Researcher: The target is a CopC domain-containing protein: MFKTILTLLFIFYANISFSHSQLTDILPKNNIVYTKKPPKIELTFRSKVKLIKIDLNRKSGETKNIKLNLNSYKERTKKFTLPMPNITSGKYEIFWRALSPDGHIIKGKSVFEVK

The starting antibody Fv, numbered sequentially along each chain, is: VH: EVQLVESGGGLVQPGGSLRLSCAASGFTSNVLSDNWVRQAPGKGLEWVGEIRRYAYIDTTHYAESVKGRFTISRDDSKNSLYLQMNSLKTEDTAVYYCARLTLIEIDDNGLHEGFDPWGQGTTVTVSS VL: DIVMTQTPLSLSVTPGQPASISCKSSQSFLDDYGYDDINWVLQKPGQSPQRLIYEVSDRFSGVPDRFSGSGSGTDFTLKISRVEAEDVGVYYCMQTDNGPTFGQGTKLEIK

Predicted complex (target, then binder):
């Protein structure tokens, strides 16, 4: 029990701290409501990472996740710029995973809304 | 193409020790960890453990059924993975596979974690 | 540790009929970051496991569309819409998020 709780807390803490220190900027901005569809999705990291996957999900539940195309990003890089898919008004989530230079899988989530 | 070849299996008495080796030839990109997986006669696949490199430090993890008895190591100069098995029990009787957890390319949509490649297996029999 | 529980453990199907395999995980944290890392693999007799489905429902390249996956949370399903002779083998659900673990396997046979 104690070892399991401590291990989970350590893993959780490390993942949160590492993700926040690696990701320096994201567009669309987290927790922002936009009146016009943002033109792009952009992630900026402190170091070169391998972006493993990134999905756009509509929170209303009837549309499936949109898997974003990563063919332009075969090498590690600090900045990933992707075109915004053809989306409608609604609340959206972006989920992503990356392989950091030190071998950790880092994960992130951001949300935005389009009116 | 990468090939993994296991060796070192055999017959051993309960309480004994055995060391398995897995030699890799060729390169695999995007390797996350080296793993041992076993399959007891007539049973399903059971993950045994892994060795994974974080910031140039090898870190190991084991299934509860083998923790404290088995040790995974590797030698980069020989491109080899090892499983040291101590205090063997009859329930450790199985075919032992080495396998790599890798980031597998999926066409337009990035990468996904999966076991690729697998070795052919080496048989360990623990009986009196 | 996550425990993956499959049902049934054995399935005998007349060719052309559907098949369905259930997989239940002991924990639902697979949803914490918007990805369920549930995979399905097939081990044909005498072969290494081959990949079928990743992320619950997505087919690997070359996998026939008669294979489909679904589910969320702790409950996941693999369906084969029409079983063919080449589909025989043992099917495993597997997760990779918290140390890899396999279900017990489901042996599919032709009746």
């Amino acid at each position: 029990m104690f070892k399991t709780i401590l291990t989970l807390l350590f893993i959780f803490y490390a993942n949160i701290s590492f993700s926040h220190s690696q990701l320096t900027d994201i567009l669309p901005k987290n927790n922002i409501v936009y009146t016009k569809k943002p033109p792009k999705i952009e992630l900026t990291f402190r170091s070169k990472v391998k972006l493993i996957k990134i999905d756009l999900n509509r929170k209303s539940g009837e549309t499936k996740n949109i898997k974003l195309n990563l063919n332009s990003y075969k090498e590690r890089t600090k900045k990933f710029t992707l075109p915004m898919p053809n989306i409608t008004s609604g609340k959206y989530e972006i989920f992503w995973r990356a392989l950091s230079p030190d071998g950790h899988i880092i994960k992130g989530k951001s949300v935005f809304e389009v009116k | 193409e990468v090939q993994l070849v296991e060796s070192g299996g055999g017959l051993v008495q309960p309480g004994g020790s055995l060391r398995l080796s897995c030699a890799a030839s060729g390169f695999t990109s995007n390797v996350l960890s080296d793993n041992w997986v076993r399959q007891a006669p007539g049973k399903g696949l059971e993950w045994v453990g892994e060795i994974r490199r974080y910031a140039y430090i090898d870190t190991t993890h084991y299934a509860e059924s083998v923790k404290g008895r088995f040790t995974i190591s590797r030698d980069d100069s020989k491109n080899s993975l090892y499983l040291q098995m101590n205090s063997l029990k009859t329930e450790d009787t199985a075919v032992y596979y080495c396998a790599r957890l890798t980031l597998i390319e999926i066409d337009d949509n990035g990468l996904h974690e999966g076991f690729d490649p697998w070795g052919q297996g080496t048989t360990v029999t623990v009986s009196s | 540790d996550i425990v993956m529980t499959q049902t049934p453990l054995s399935l005998s199907v007349t060719p052309g009929q559907p098949a369905s395999i259930s997989c239940k995980s002991s924990q639902s944290f697979l949803d914490d970051y918007g990805y369920d890392d549930i995979n399905w693999v097939l081990q044909k007799p005498g072969q290494s496991p081959q990949r079928l489905i990743y992320e619950v429902s997505d087919r690997f390249s070359g996998v026939p569309d008669r294979f489909s996956g679904s589910g969320s949370g702790t409950d996941f399903t693999l369906k084969i819409s029409r079983v063919e002779a080449e589909d025989v083998g043992v099917y495993y659900c597997m997760q990779t998020d918290n140390g890899p673990t396999f279900g017990q396997g489901t042996k599919l046979e032709i009746k």

Modeller: Every effect and structure described here rests on a computed prediction of the interface, not on measurement.

Researcher: What happens to binding if we go with light G34->D?

Modeller: It is predicted to weaken, so the starting design remains our template. This CDR-L1 glycine only grazes target N65 and F95. Aspartate forms a salt bridge with target R97, as does heavy E113, but neighbouring light Y35 loses contacts with target K53, D55 and F95. The new charge pairs apparently don't repay disturbing the loop.

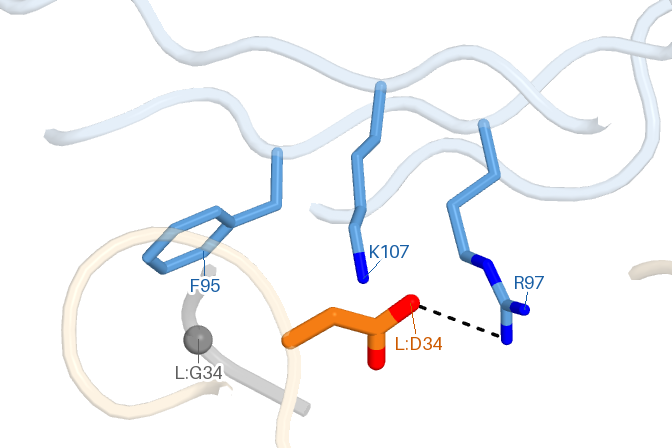
Light G34->D is shown with the old residue in gray, the new in orange, and target F95, R97 and K107 in blue. These views use one predicted model apiece and draw its polar contacts as dashes; some don't hold up in repeat predictions, and the text doesn't count them.

Researcher: Does heavy Y54->R sacrifice binding strength?

Modeller: Yes, predicted strength falls sharply. The CDR-H2 tyrosine rests against target G103 and H104. Arginine yields no reliable pose, so I can only infer that a flat ring suits this patch better than a flexible, charged chain.

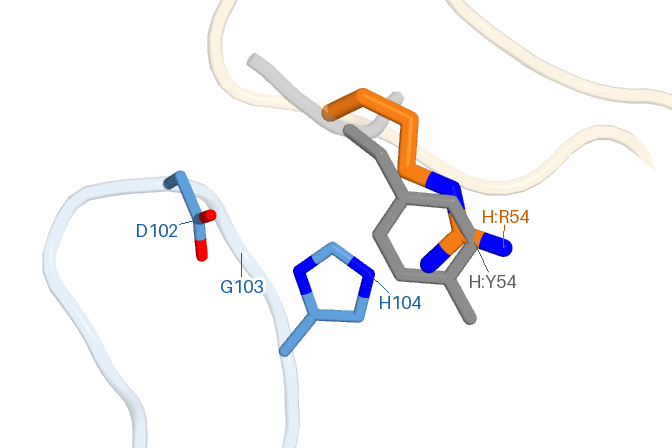
Heavy Y54->R is overlaid on the template's pose beside target D102, G103 and H104.

Researcher: Could heavy D108->T/L111->Q boost binding?

Modeller: No, predicted binding stays about level, and the template stands. Both CDR-H3 positions keep their backbone hydrogen bonds, 108 with target L70 and 111 with target I52. Threonine adds packing against target K67, while glutamine retains leucine's contact with I52 but loses target K50. Backbone bonds can survive side-chain changes, which may explain the tolerance.

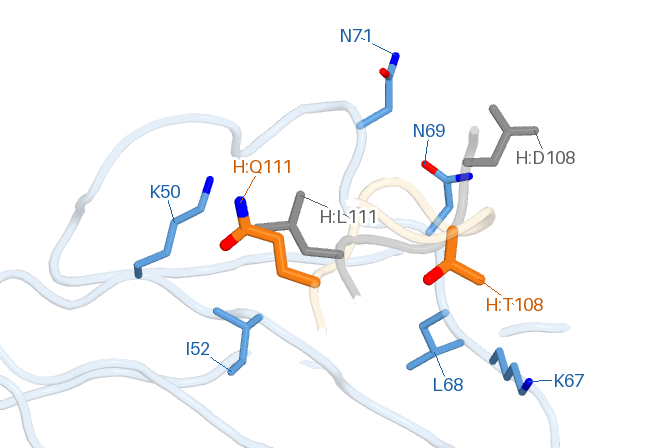
Heavy D108->T/L111->Q appears with target K50, I52, K67 and N71.

Researcher: Is heavy N109->G expected to increase affinity?

Modeller: Yes, an increase is expected, and this mutant becomes the template. Asparagine leans on target K67, whereas glycine hydrogen-bonds through its backbone to target N71. Heavy L32 also gains contact with target I105. Glycine's conformational freedom may let CDR-H3 settle against the target's loop.

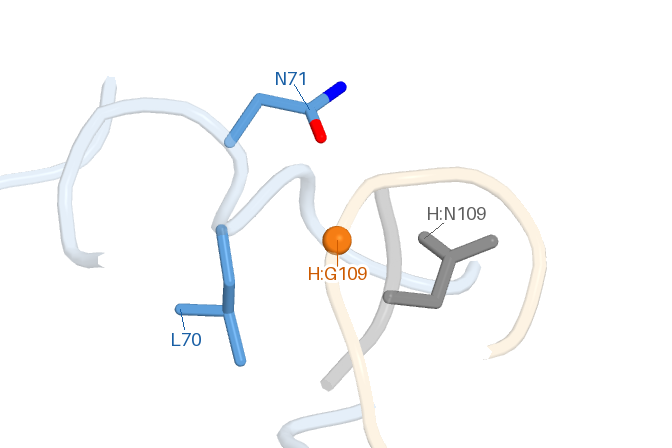
Heavy N109->G is shown near target L70 and N71, with the old binder overlaid on the new pose.

Researcher: For heavy G109->E/G110->A, which way does binding move, if at all?

Modeller: Steeply downward, in the prediction. In the template, heavy G109 bonds to target N71 and heavy G110 brushes target I52 and L70. The mutant cannot be placed with confidence. Lost flexibility is a plausible cause, but neither mutation is isolated.

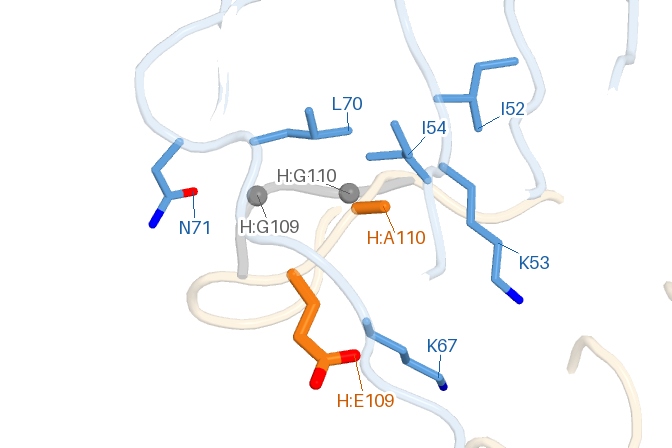
Heavy G109->E/G110->A appears with target I52, K67, L70 and N71.

Researcher: What happens with light G34->N?

Modeller: Modelled binding gets weaker. Like glycine, asparagine hardly reaches the target, skimming its N57 and F95. Salt bridges from light D37 to target R97 and light D97 to target K107 disappear, although heavy E113 pairs with R97. Since aspartate also fares worse, this position may prefer having no side chain.

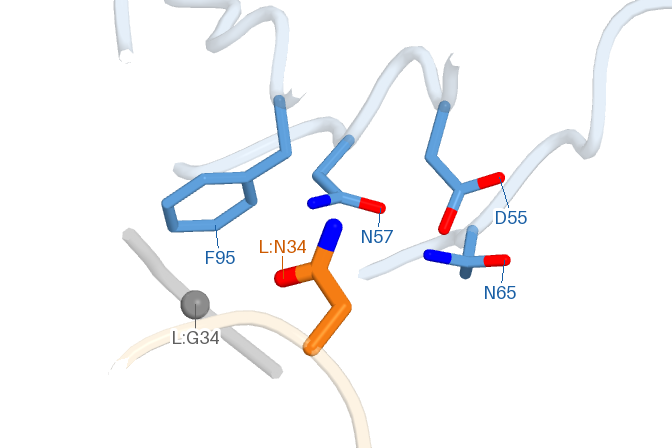
Light G34->N appears with target D55, N57, N65 and F95.

Researcher: Does heavy G109->R cost binding strength?

Modeller: Yes, a large loss is predicted. No trustworthy pose emerges to show what becomes of the backbone bond to target N71. Glycine outperforms both asparagine and arginine, suggesting that this spot needs flexibility or has little room.

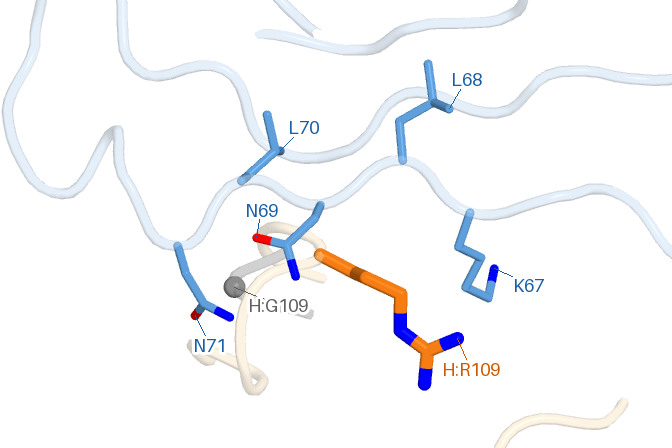
Heavy G109->R is overlaid on the template's pose along target K67 to N71.

Researcher: Could heavy Y54->S strengthen binding?

Modeller: No, it is predicted to reduce it. The ring's packing on target G103 and H104 gives way to contact with target D102 and a hydrogen bond to the backbone of target P101. The pose shifts: heavy A55 moves its backbone bond from D102 to P101, and light E55 loses its salt bridge to target K67. New polar contacts seem a poor substitute for the ring.

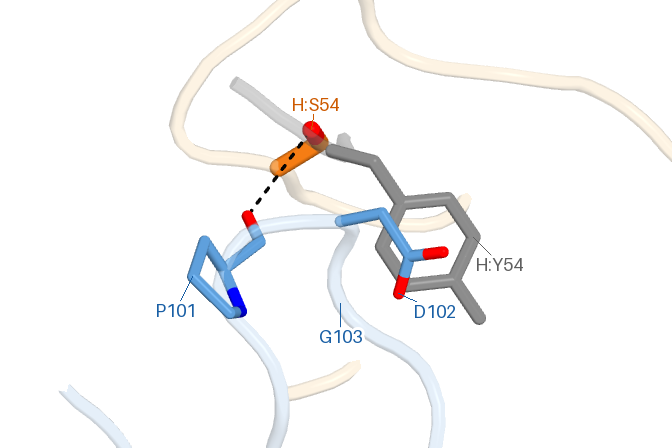
Heavy Y54->S is shown near target P101, D102 and G103, with the old binder overlaid on the new pose.

Researcher: Is heavy L103->W expected to raise affinity?

Modeller: No, a large decrease is expected. This CDR-H3 leucine sits against the hydrophobic target residues I52 and L99. Tryptophan may be too bulky there, though its placement is too uncertain to tell.

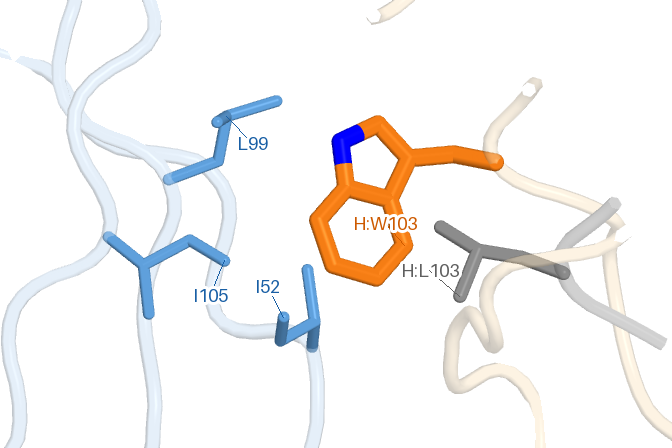
Heavy L103->W appears with target I52, L99 and I105.

Researcher: For heavy L103->M/light D58->Y, what is the direction of any change?

Modeller: Downward: computed binding deteriorates greatly. Methionine keeps leucine's contact with target I52 but not L99. In CDR-L2, tyrosine lies against target K67, giving up aspartate's salt bridges to target K64 and K67. Light D97 also loses its bridge to target K107. Poorer hydrophobic fit, lost charge pairing or both could be responsible.

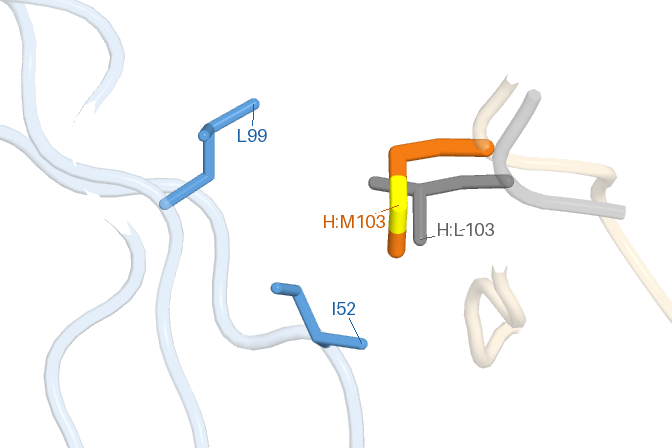
Heavy L103->M appears with target I52 and L99.

Researcher: What happens if we go with heavy H112->G/light D32->G?

Modeller: Predicted binding gets much weaker. The histidine hydrogen-bonds to target K53 and the aspartate lightly touches target F95 and K109, while neither glycine holds a steady contact. Heavy L32 and Y54 lose packing, and light E55 switches from target K67 to R97. The glycines may loosen CDR-H3 and CDR-L1, but their effects can't be separated.

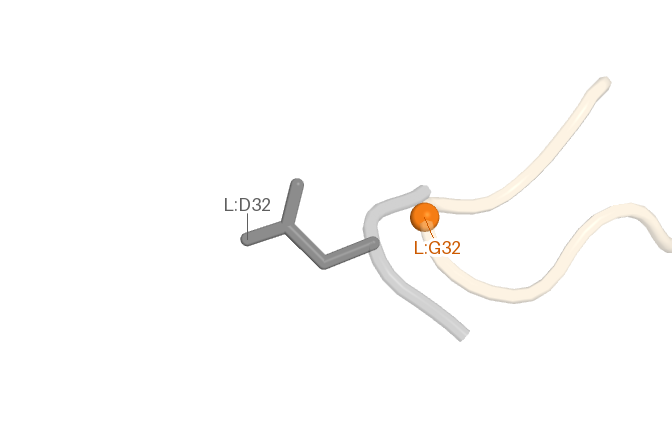
Light D32->G is shown with no target residue near enough to draw.

Researcher: Does heavy D108->Y sacrifice binding strength?

Modeller: No, predicted strength improves greatly, making this the template. Tyrosine keeps aspartate's backbone bond with target L70 and adds packing against target K67. Threonine also reaches K67, with no gain in the earlier double mutant, so the benefit may come from a broad ring covering lysine's hydrocarbon stem.

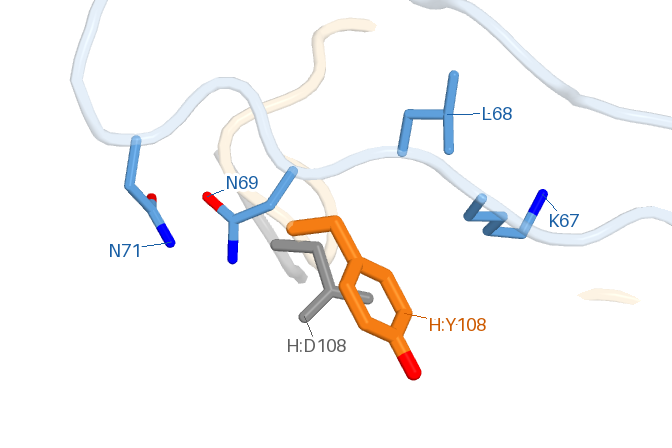
Heavy D108->Y is shown near target K67, L68, N69 and N71, with the old binder overlaid on the new pose.

Researcher: Could light Y33->F boost binding?

Modeller: No, modelled binding stays about level, so the template keeps tyrosine. Either ring in CDR-L1 lies along target K107, G108 and K109, which suggests that the hydroxyl contributes little.

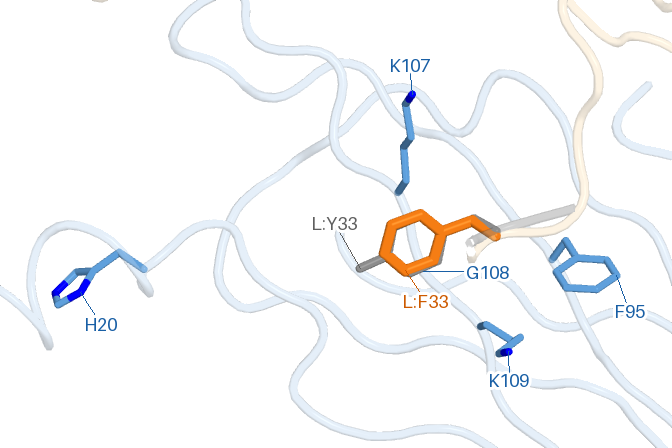
Light Y33->F appears with target F95, K107, G108 and K109.

Researcher: Is heavy G110->Q/light D36->L expected to increase affinity?

Modeller: Yes, an increase is expected, and both mutations enter the template. Where glycine only grazes target I52, glutamine packs against target K53 and L70 and hydrogen-bonds to target D55 and the backbones of target I54 and L68. Its amide can both donate and accept such bonds. Heavy H112 also gains packing on K53. Light position 36 has no steady target contact before or after, so glutamine looks the likelier contributor, but no mutant isolates it.

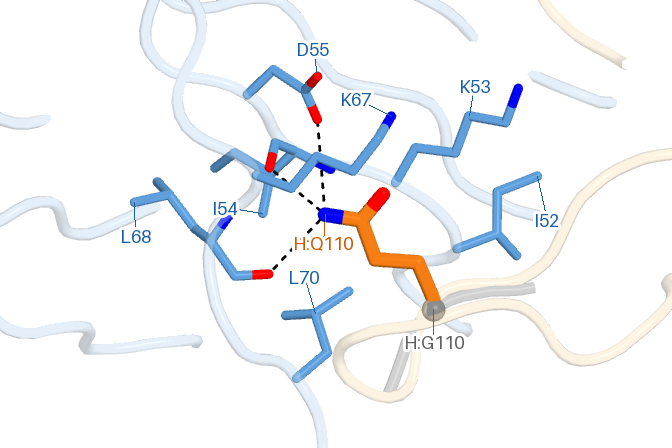
Heavy G110->Q appears with target K53, I54, D55, L68 and L70.

Researcher: For light Y35->D, which way does binding move, if at all?

Modeller: No clear change is predicted, and the template stays. The CDR-L1 tyrosine nestles among target K53, D55, F95, W96 and R97, hydrogen-bonding to D55 and the F95 backbone. Aspartate makes no lasting contact, and heavy H112 lets go of K53 too. The contacts don't explain why so much can be lost at no apparent cost.

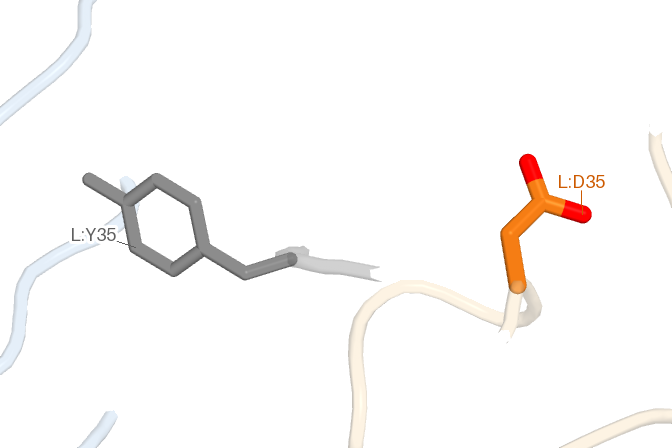
Light Y35->D is shown with the old binder overlaid on the new pose and no target residue near enough to draw.

Researcher: Which design is best overall?

Modeller: The one carrying heavy D108->Y/N109->G/G110->Q and light D36->L. It has a confidently modelled interface and is predicted to bind far better than the start: VH: EVQLVESGGGLVQPGGSLRLSCAASGFTSNVLSDNWVRQAPGKGLEWVGEIRRYAYIDTTHYAESVKGRFTISRDDSKNSLYLQMNSLKTEDTAVYYCARLTLIEIDYGQLHEGFDPWGQGTTVTVSS VL: DIVMTQTPLSLSVTPGQPASISCKSSQSFLDDYGYLDINWVLQKPGQSPQRLIYEVSDRFSGVPDRFSGSGSGTDFTLKISRVEAEDVGVYYCMQTDNGPTFGQGTKLEIK

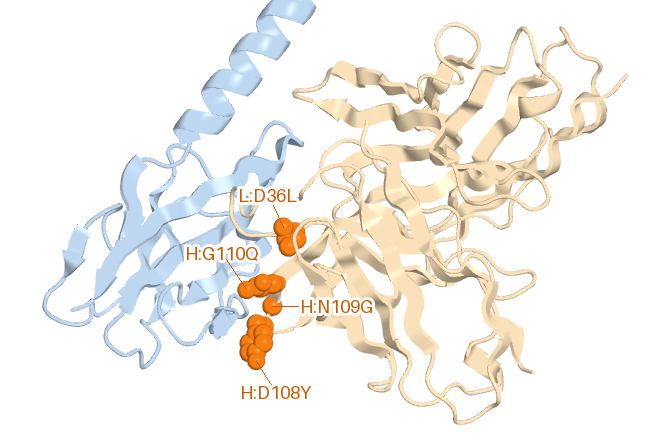
The whole final complex shows the target in pale blue, the binder in pale orange and the changed side chains as orange spheres.

Researcher: What does this target want from a binder?

Modeller: The predictions favor a CDR-H3 whose backbone bonds to target I52, L70 and N71. On the heavy chain, that goes with an aromatic ring at 108 against target K67, glycine at 109, and leucine at 103 against target I52. Glutamine at heavy 110 probably helps too, though it appears only alongside light L36. Heavy 54 does best as tyrosine over target G103 and H104.

On the light chain, the favored design keeps acidic D37, E55, D58 and D97 facing the target's basic R97, K53, K67 and K107. Light 33 accepts tyrosine or phenylalanine, and light Y35 appears replaceable despite its extensive contacts.

The predictions argue against arginine or serine at heavy 54, tryptophan at heavy 103, arginine at heavy 109, and aspartate or asparagine at light 34, even where a new salt bridge forms. They also disfavor, as pairs, heavy G109->E/G110->A, heavy L103->M/light D58->Y, and heavy H112->G/light D32->G.